The target is a CheW-like domain-containing protein from a Chloroflexota bacterium.

Target sequence (possibly one domain of the protein): MRVIFEDVVVPDVGSLDLSVPATPEIRISAVRARQLVGIYMGNYVGLFLHGQTLDELVVREDRVYWRVPVILSRGRQGRIGIVGAVDVDADTGELMLDDLLIAEIKENARNLTTRQALEPVG

Starting nanobody, numbered sequentially along the chain: EVQLVESGGGLVQPGGSLRLSCTASGMLFSRYDIGWYRQAPGNQRELAATISSGGTTKYADSVKGRFTISRDKNTVYLQMNSLKPEDTAVYYCHLLHKGYVTPDKEYWGQGTQVTVSS

All structures and outcomes described here are computed predictions, and none has been measured experimentally.

## Step 1: Y100S, V101Q, Y107N

With Y100S, V101Q and Y107N in CDR3, the variant comes out far behind the starting design in the prediction. In that parent, binder Tyr100 and Val101 cover the target strand from Ile82 to Ala85, and binder Tyr107 rests against target Leu100. The variant cannot be placed reliably, plausibly because polar side chains suit these largely nonpolar surfaces poorly. The parent is retained.

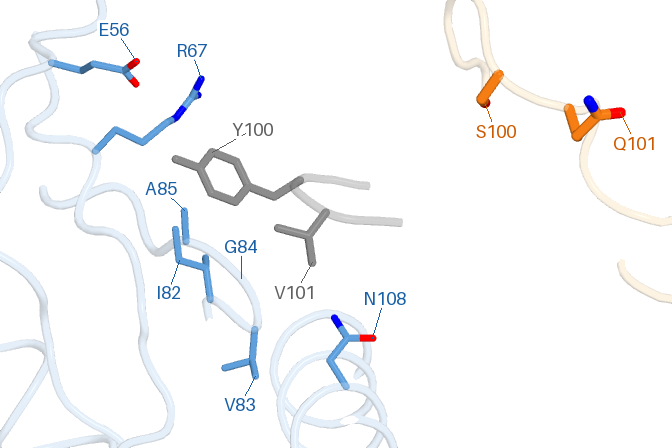
Y100S and V101Q, overlaid on the parent's pose near target Ile82 to Ala85, with old side chains in gray, new ones in orange and target residues in blue. Each close-up shows one of several predicted models, with close polar atoms joined by dashes; the text counts only contacts that most of the models share.

## Step 2: R31M

The CDR1 replacement R31M is expected to give a stronger binder. Binder Arg31 forms a salt bridge with target Asp98 and a hydrogen bond to the Met96 backbone, and it touches Met96 and Leu101. Met31 gives up the polar bonds and lies against target Met96, Leu97, Asp98 and Leu101. This mostly hydrophobic patch appears to favor a flexible nonpolar chain over a charged one. The variant becomes the parent.

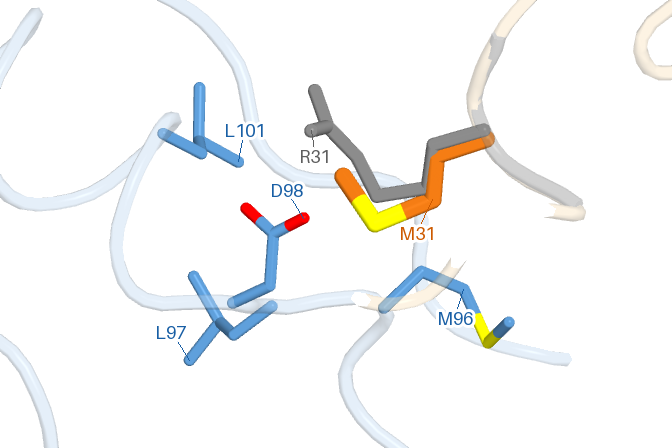
R31M beside target Met96, Leu97, Asp98 and Leu101.

## Step 3: G26Y, Y32K, S53E

Together, G26Y and Y32K in CDR1 and S53E in CDR2 come out behind in the prediction. Binder Tyr26 touches target Asp99 but lacks the backbone hydrogen bond of Gly26, and Lys32 loses the hold of Tyr32 on target Asp98 and Leu100. Binder Glu53 gains a salt bridge to target Arg60, which Ser53 only grazes.

The pose also moves. Binder Phe29 reaches the target's Met96 to Asp98 loop, while binder Met27, Leu28 and Met31 lose their respective contacts with target Leu100, Asp98 and Met96. The gains apparently fail to offset this disruption of CDR1, and the parent stays.

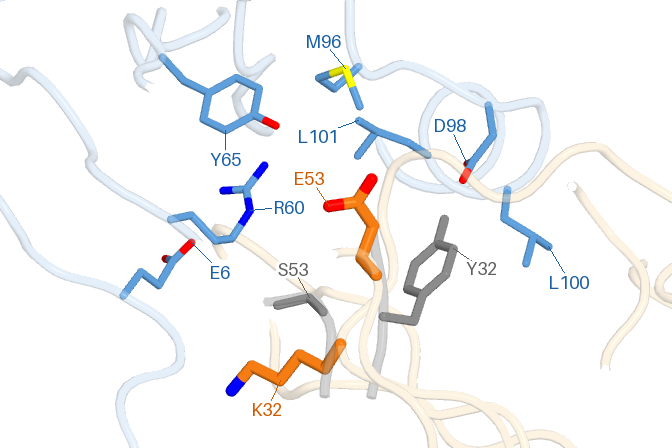
S53E and Y32K with target Glu6, Arg60, Asp98 and Leu100.

## Step 4: L28I, M31R

Pairing L28I with M31R in CDR1 is expected to give a much weaker binder. Binder Ile28 keeps the backbone hydrogen bond to target Asp98 but loses the contact Leu28 makes with Met96. Binder Arg31 recovers its original polar bonds and gives up target Leu97. Undoing step 2 probably explains part of the drop, and isoleucine's branch near the backbone may add to it. Neither replacement is kept.

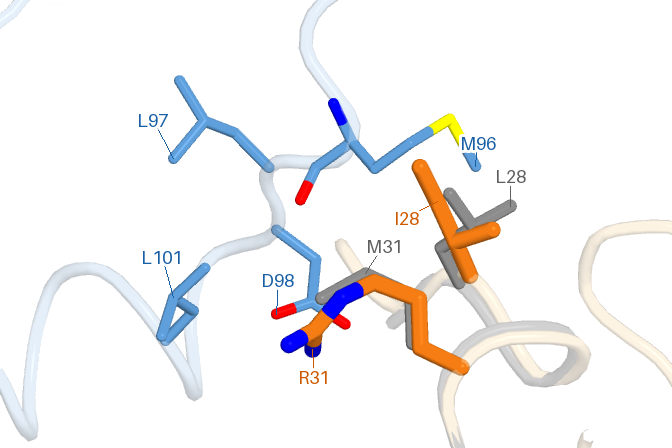
M31R and L28I along target Met96, Leu97, Asp98 and Leu101.

## Step 5: G26R

G26R, in CDR1, comes out about level with the parent in the prediction. Binder Arg26 preserves the backbone hydrogen bond to target Asp99 and adds contact with that residue, without forming a salt bridge. The position evidently has room for a long side chain but gains little from this one. The parent is unchanged.

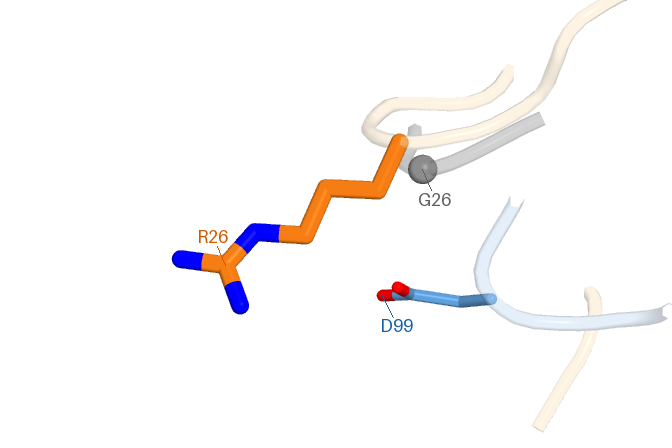
G26R next to target Asp99.

## Step 6: G26H, M27H, S52R

A weaker binder is expected from G26H and M27H in CDR1 combined with S52R in CDR2. Binder His26 loses the backbone bond to target Asp99 and only brushes the surface, while His27 maintains the contact with target Leu100. Binder Arg52 exchanges the serine's hydrogen bond to target Asp7 for a salt bridge, and Met31 slips off target Leu101. A looser CDR1 may outweigh the new charge pair. The variant is dropped.

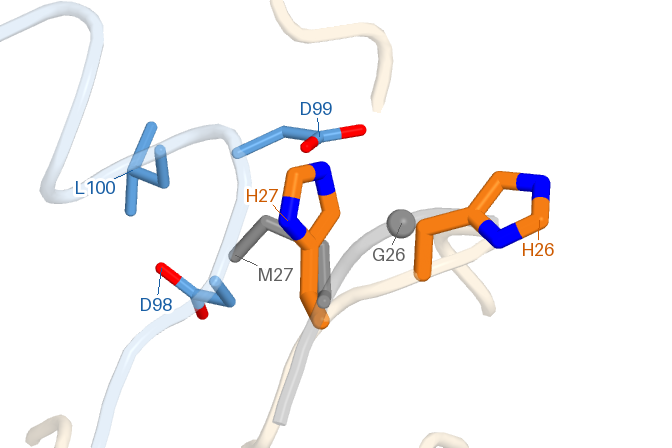
M27H and G26H near target Asp98, Asp99 and Leu100.

## Step 7: G26S, S52D, Y107L

G26S, S52D and Y107L, one in each CDR, leave the design far behind in the prediction. In the parent, binder Gly26 and Ser52 hydrogen-bond to target Asp99 and Asp7 respectively, and Tyr107 meets target Leu100. The variant has no dependable pose. Repulsion between binder Asp52 and target Asp7 is a possible cause, as is the missing aromatic ring at 107. The parent stands.

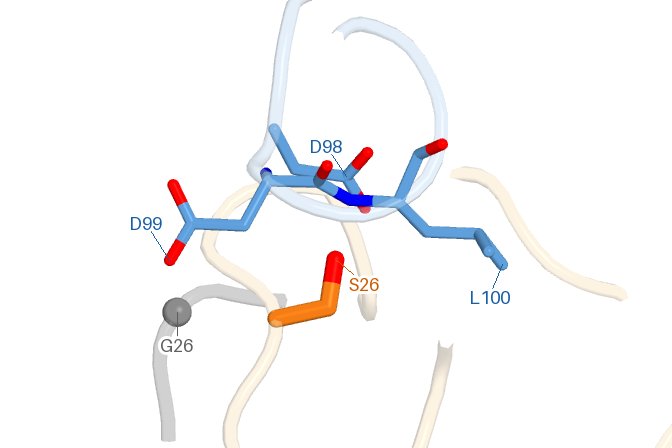
G26S, overlaid on the parent's pose, with target Asp98, Asp99 and Leu100.

## Step 8: L28V, Y32F, S52R

The variant carrying L28V, Y32F and S52R is expected to be a much weaker binder. Its placement is too uncertain to assign contacts. Binder Val28 is shorter than the leucine that reaches target Met96, Phe32 lacks the hydroxyl that bonds to target Asp98, and Arg52 adds bulk where serine bonds to target Asp7. Any of these could contribute, and none is carried forward.

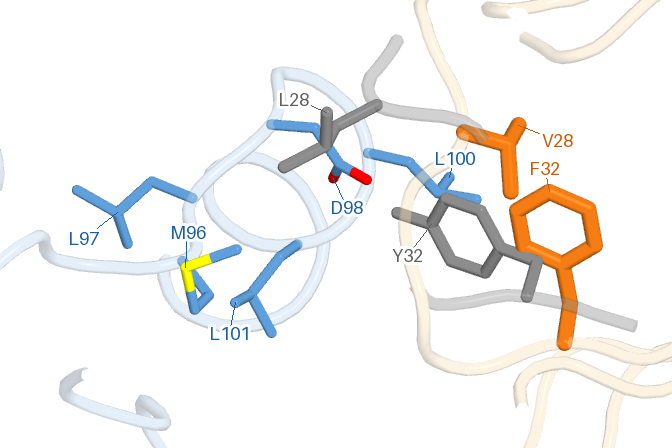
Y32F and L28V with the target segment from Met96 to Leu101.

## Step 9: M27L, M31L

With M27L and M31L in CDR1, predicted binding is essentially unchanged. Binder Leu27 touches target Leu100 as methionine does. Binder Leu31 keeps target Met96, Leu97 and Asp98 but no longer reaches Leu101. Both sites seem to accept another hydrophobic side chain of similar size. The parent keeps its methionines.

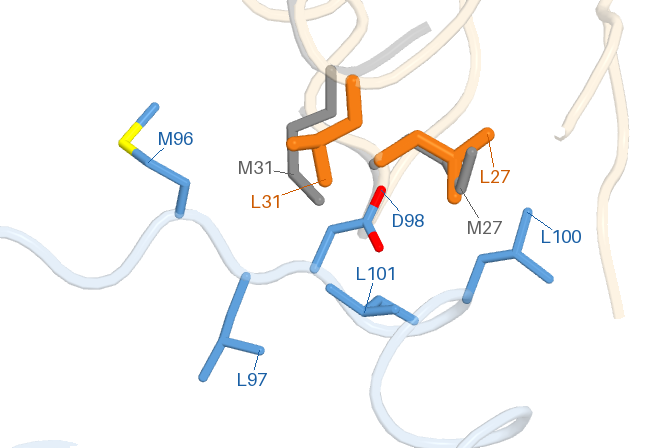
M31L and M27L beside target Met96, Leu97, Asp98, Leu100 and Leu101.

## Step 10: L28F, M31R

L28F together with M31R falls far behind the parent in the prediction. The parent's Leu28 and Met31 both lie along the target loop at Met96 to Asp98, whereas the variant has no trustworthy binding mode. Arginine at 31 is compatible with a defined pose in the starting design, so crowding by binder Phe28 is a reasonable but untested explanation. Both replacements are discarded.

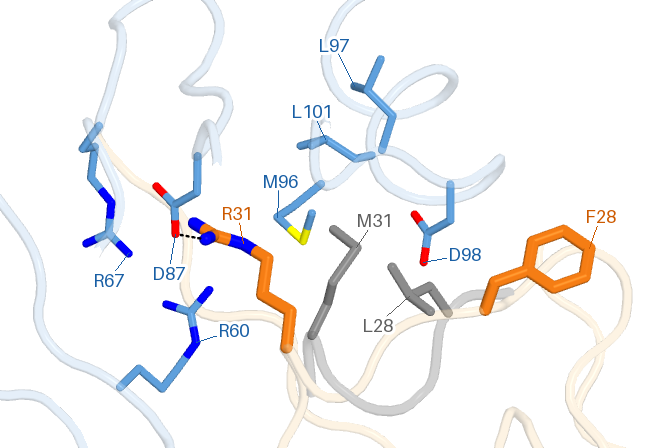
M31R and L28F near target Met96, Leu97, Asp98 and Leu101.

## Step 11: Y32M

On its own, Y32M in CDR1 is expected to make a much weaker binder. Binder Tyr32 hydrogen-bonds to target Asp98 and sets its ring against Asp98 and Leu100. Methionine offers neither hydroxyl nor ring, and the model no longer settles on a pose. The step shows that this tyrosine matters to the prediction, without separating its two features. Tyr32 stays.

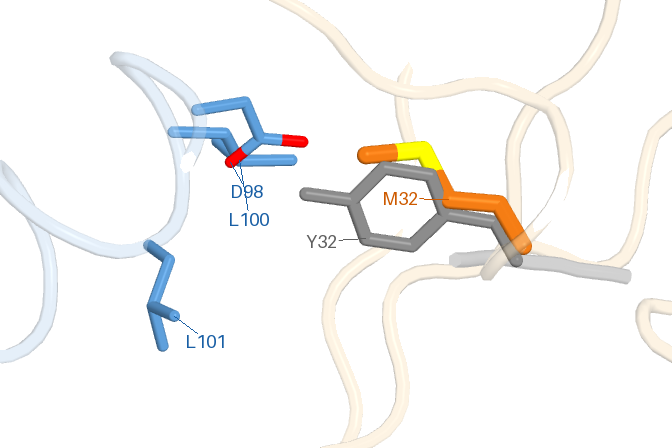
Y32M with target Asp98, Leu100 and Leu101.

## Step 12: L28N, Y100L

The prediction puts L28N in CDR1 plus Y100L in CDR3 far behind the parent. There, binder Leu28 touches target Met96, and Tyr100 spreads across target Arg67, Ile82, Gly84 and Ala85. The variant cannot be positioned with confidence. Asparagine may be too polar for the first site, and leucine may cover the second less well than a flat ring. The parent is retained.

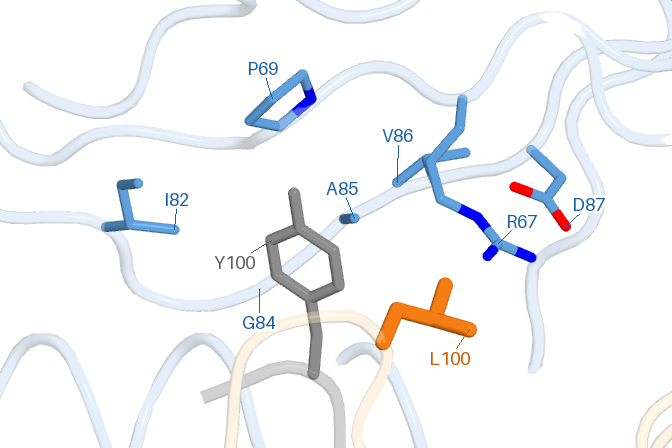
Y100L over target Arg67, Ile82, Gly84 and Ala85.

## Step 13: F29L, T102S

F29L in CDR1 and T102S in CDR3 come out ahead in the prediction. Binder Ser102 keeps the threonine's hydrogen bond to target Glu104 and adds one to Asn108 on the same helix. Neither phenylalanine nor leucine at binder position 29 contacts the target consistently, and Met31 loses target Leu101. The added bond may help, although an indirect effect of Leu29 on the loop is also possible. Both replacements enter the parent.

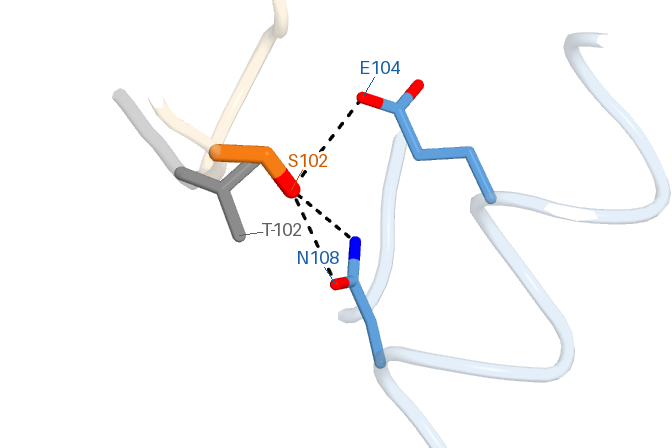
T102S beside target Glu104 and Asn108.

## Step 14: M27L, G54H

Combining M27L in CDR1 with G54H in CDR2 is expected to give a weaker binder. Binder Leu27 again preserves the contact with target Leu100. Binder His54 loses the glycine's backbone bond to target Asp7, but it hydrogen-bonds to Glu6 and touches Asp7 and Arg60. Binder Gly55 also gains a backbone bond to target Glu61.

These added contacts do not explain the decline. M27L belongs to a neutral pair in step 9, which points tentatively to a turn that prefers glycine at 54. The parent is unchanged.

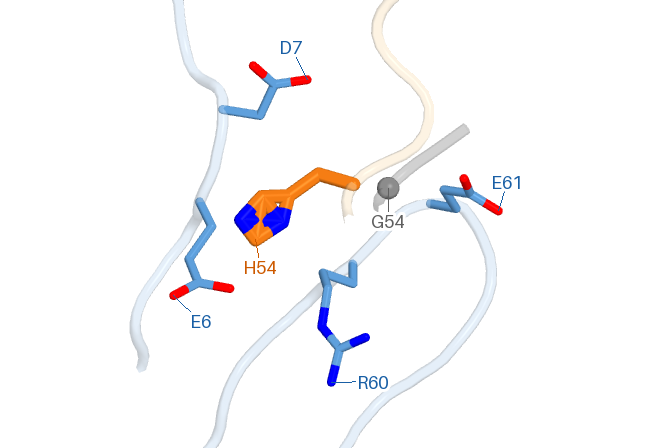
G54H among target Glu6, Asp7, Arg60 and Glu61.

## Step 15: G26R, Y100K, Y107I

With G26R, Y100K and Y107I, the design comes out far behind in the prediction. No reliable pose emerges. G26R alone is neutral in step 5, so suspicion falls on the two CDR3 replacements. Binder Lys100 brings a charge where tyrosine covers target Ile82, Gly84 and Ala85, and Ile107 removes the ring that meets target Leu100. The variant is set aside.

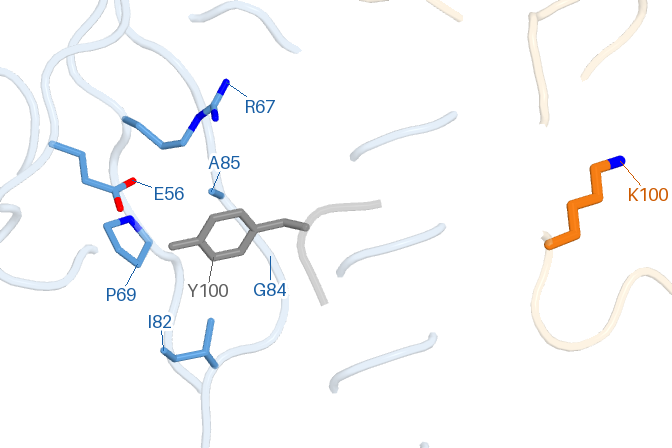
Y100K, overlaid on the parent's pose, near target Arg67, Ile82, Gly84 and Ala85.

## Step 16: L28V, G54W, G55N

A much weaker binder is expected when L28V in CDR1 accompanies G54W and G55N in CDR2. Binder Val28 retains the backbone bond to target Asp98 and adds contact with it. Binder Trp54 trades the backbone bond to target Asp7 for contact with Val58, while Asn55, like the glycine before it, only skims target Glu61. Replacing both glycines may strain the turn, though the contacts do not fully account for so large a drop. The parent stays.

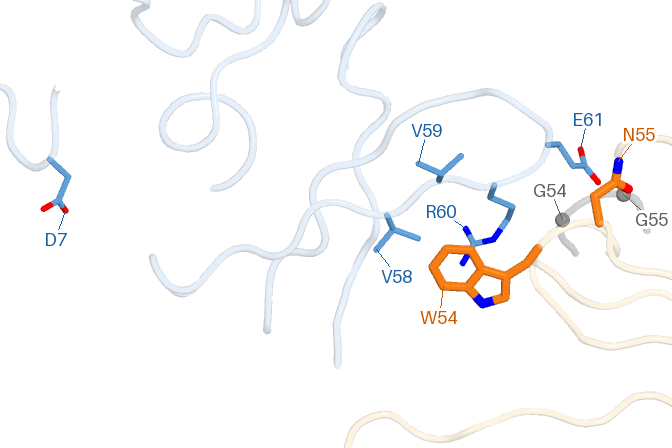
G54W and G55N near target Asp7, Val58, Arg60 and Glu61.

## Step 17: G26R, I34M, S53K

G26R and I34M in CDR1, with S53K in CDR2, come out ahead in the prediction. Binder Arg26 keeps the backbone bond to target Asp99 and adds contact with it, as in step 5. Neither isoleucine nor methionine at binder position 34 engages the target consistently.

Binder Lys53 exchanges the serine's hydrogen bond to target Asp7 for a salt bridge with Glu6 and contact with Arg60, at the cost of nearing the positive charges of Arg60 and Arg67. The salt bridge is a plausible source of the gain, but an internal effect of Met34 cannot be excluded. All three replacements are kept.

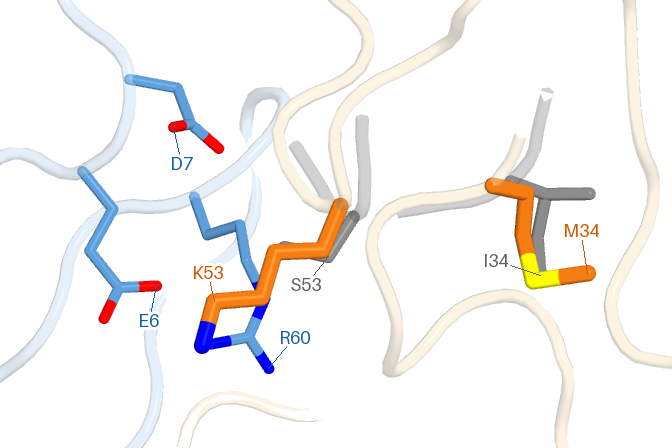
S53K and I34M, with target Glu6, Asp7 and Arg60.

## Final design and target preferences

The best design overall carries G26R, F29L, R31M, I34M, S53K and T102S. It comes out far ahead of the starting nanobody in the prediction, and its interface is modelled with confidence.

Final sequence: EVQLVESGGGLVQPGGSLRLSCTASRMLLSMYDMGWYRQAPGNQRELAATISKGGTTKYADSVKGRFTISRDKNTVYLQMNSLKPEDTAVYYCHLLHKGYVSPDKEYWGQGTQVTVSS

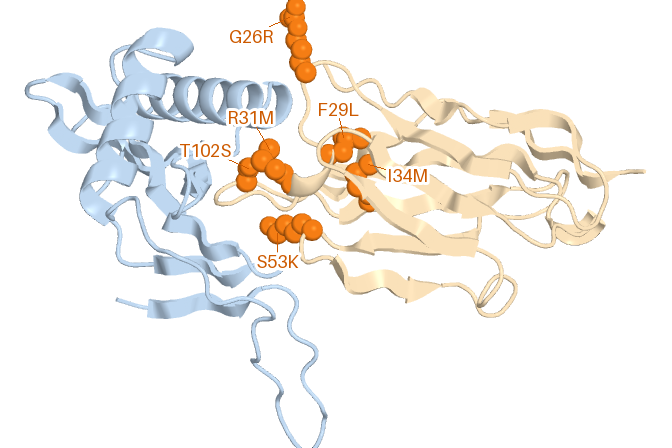
The final complex, with the target in pale blue, the binder in pale orange and side chains that differ from the start as orange spheres.

Along target Met96 to Leu100, the predictions favor hydrophobic cover secured by hydrogen bonds. Binder Tyr32, bonded to target Asp98, has the clearest support. Methionine is preferred to arginine at binder position 31, and leucines at 27 and 31 do about as well as methionines. Binder Leu28 is best preserved, although it is never replaced alone. Position 26 accepts glycine or arginine, both of which keep the backbone bond to target Asp99.

In CDR3, the predictions favor keeping Tyr100 and Val101 over the target strand at Ile82 to Ala85, and Tyr107 against target Leu100, though the evidence comes from combined replacements. Binder His97 and a small hydroxyl side chain at 102 supply hydrogen bonds to target Glu104.

Near target Glu6 and Asp7, the favored CDR2 has Ser52, Lys53 and glycines at 54 and 55. The predictions argue against losing the interface tyrosines, adding bulk to this turn or placing an acid beside target Asp7. They also give little reason to pursue a new salt bridge at the expense of the CDR1 contacts.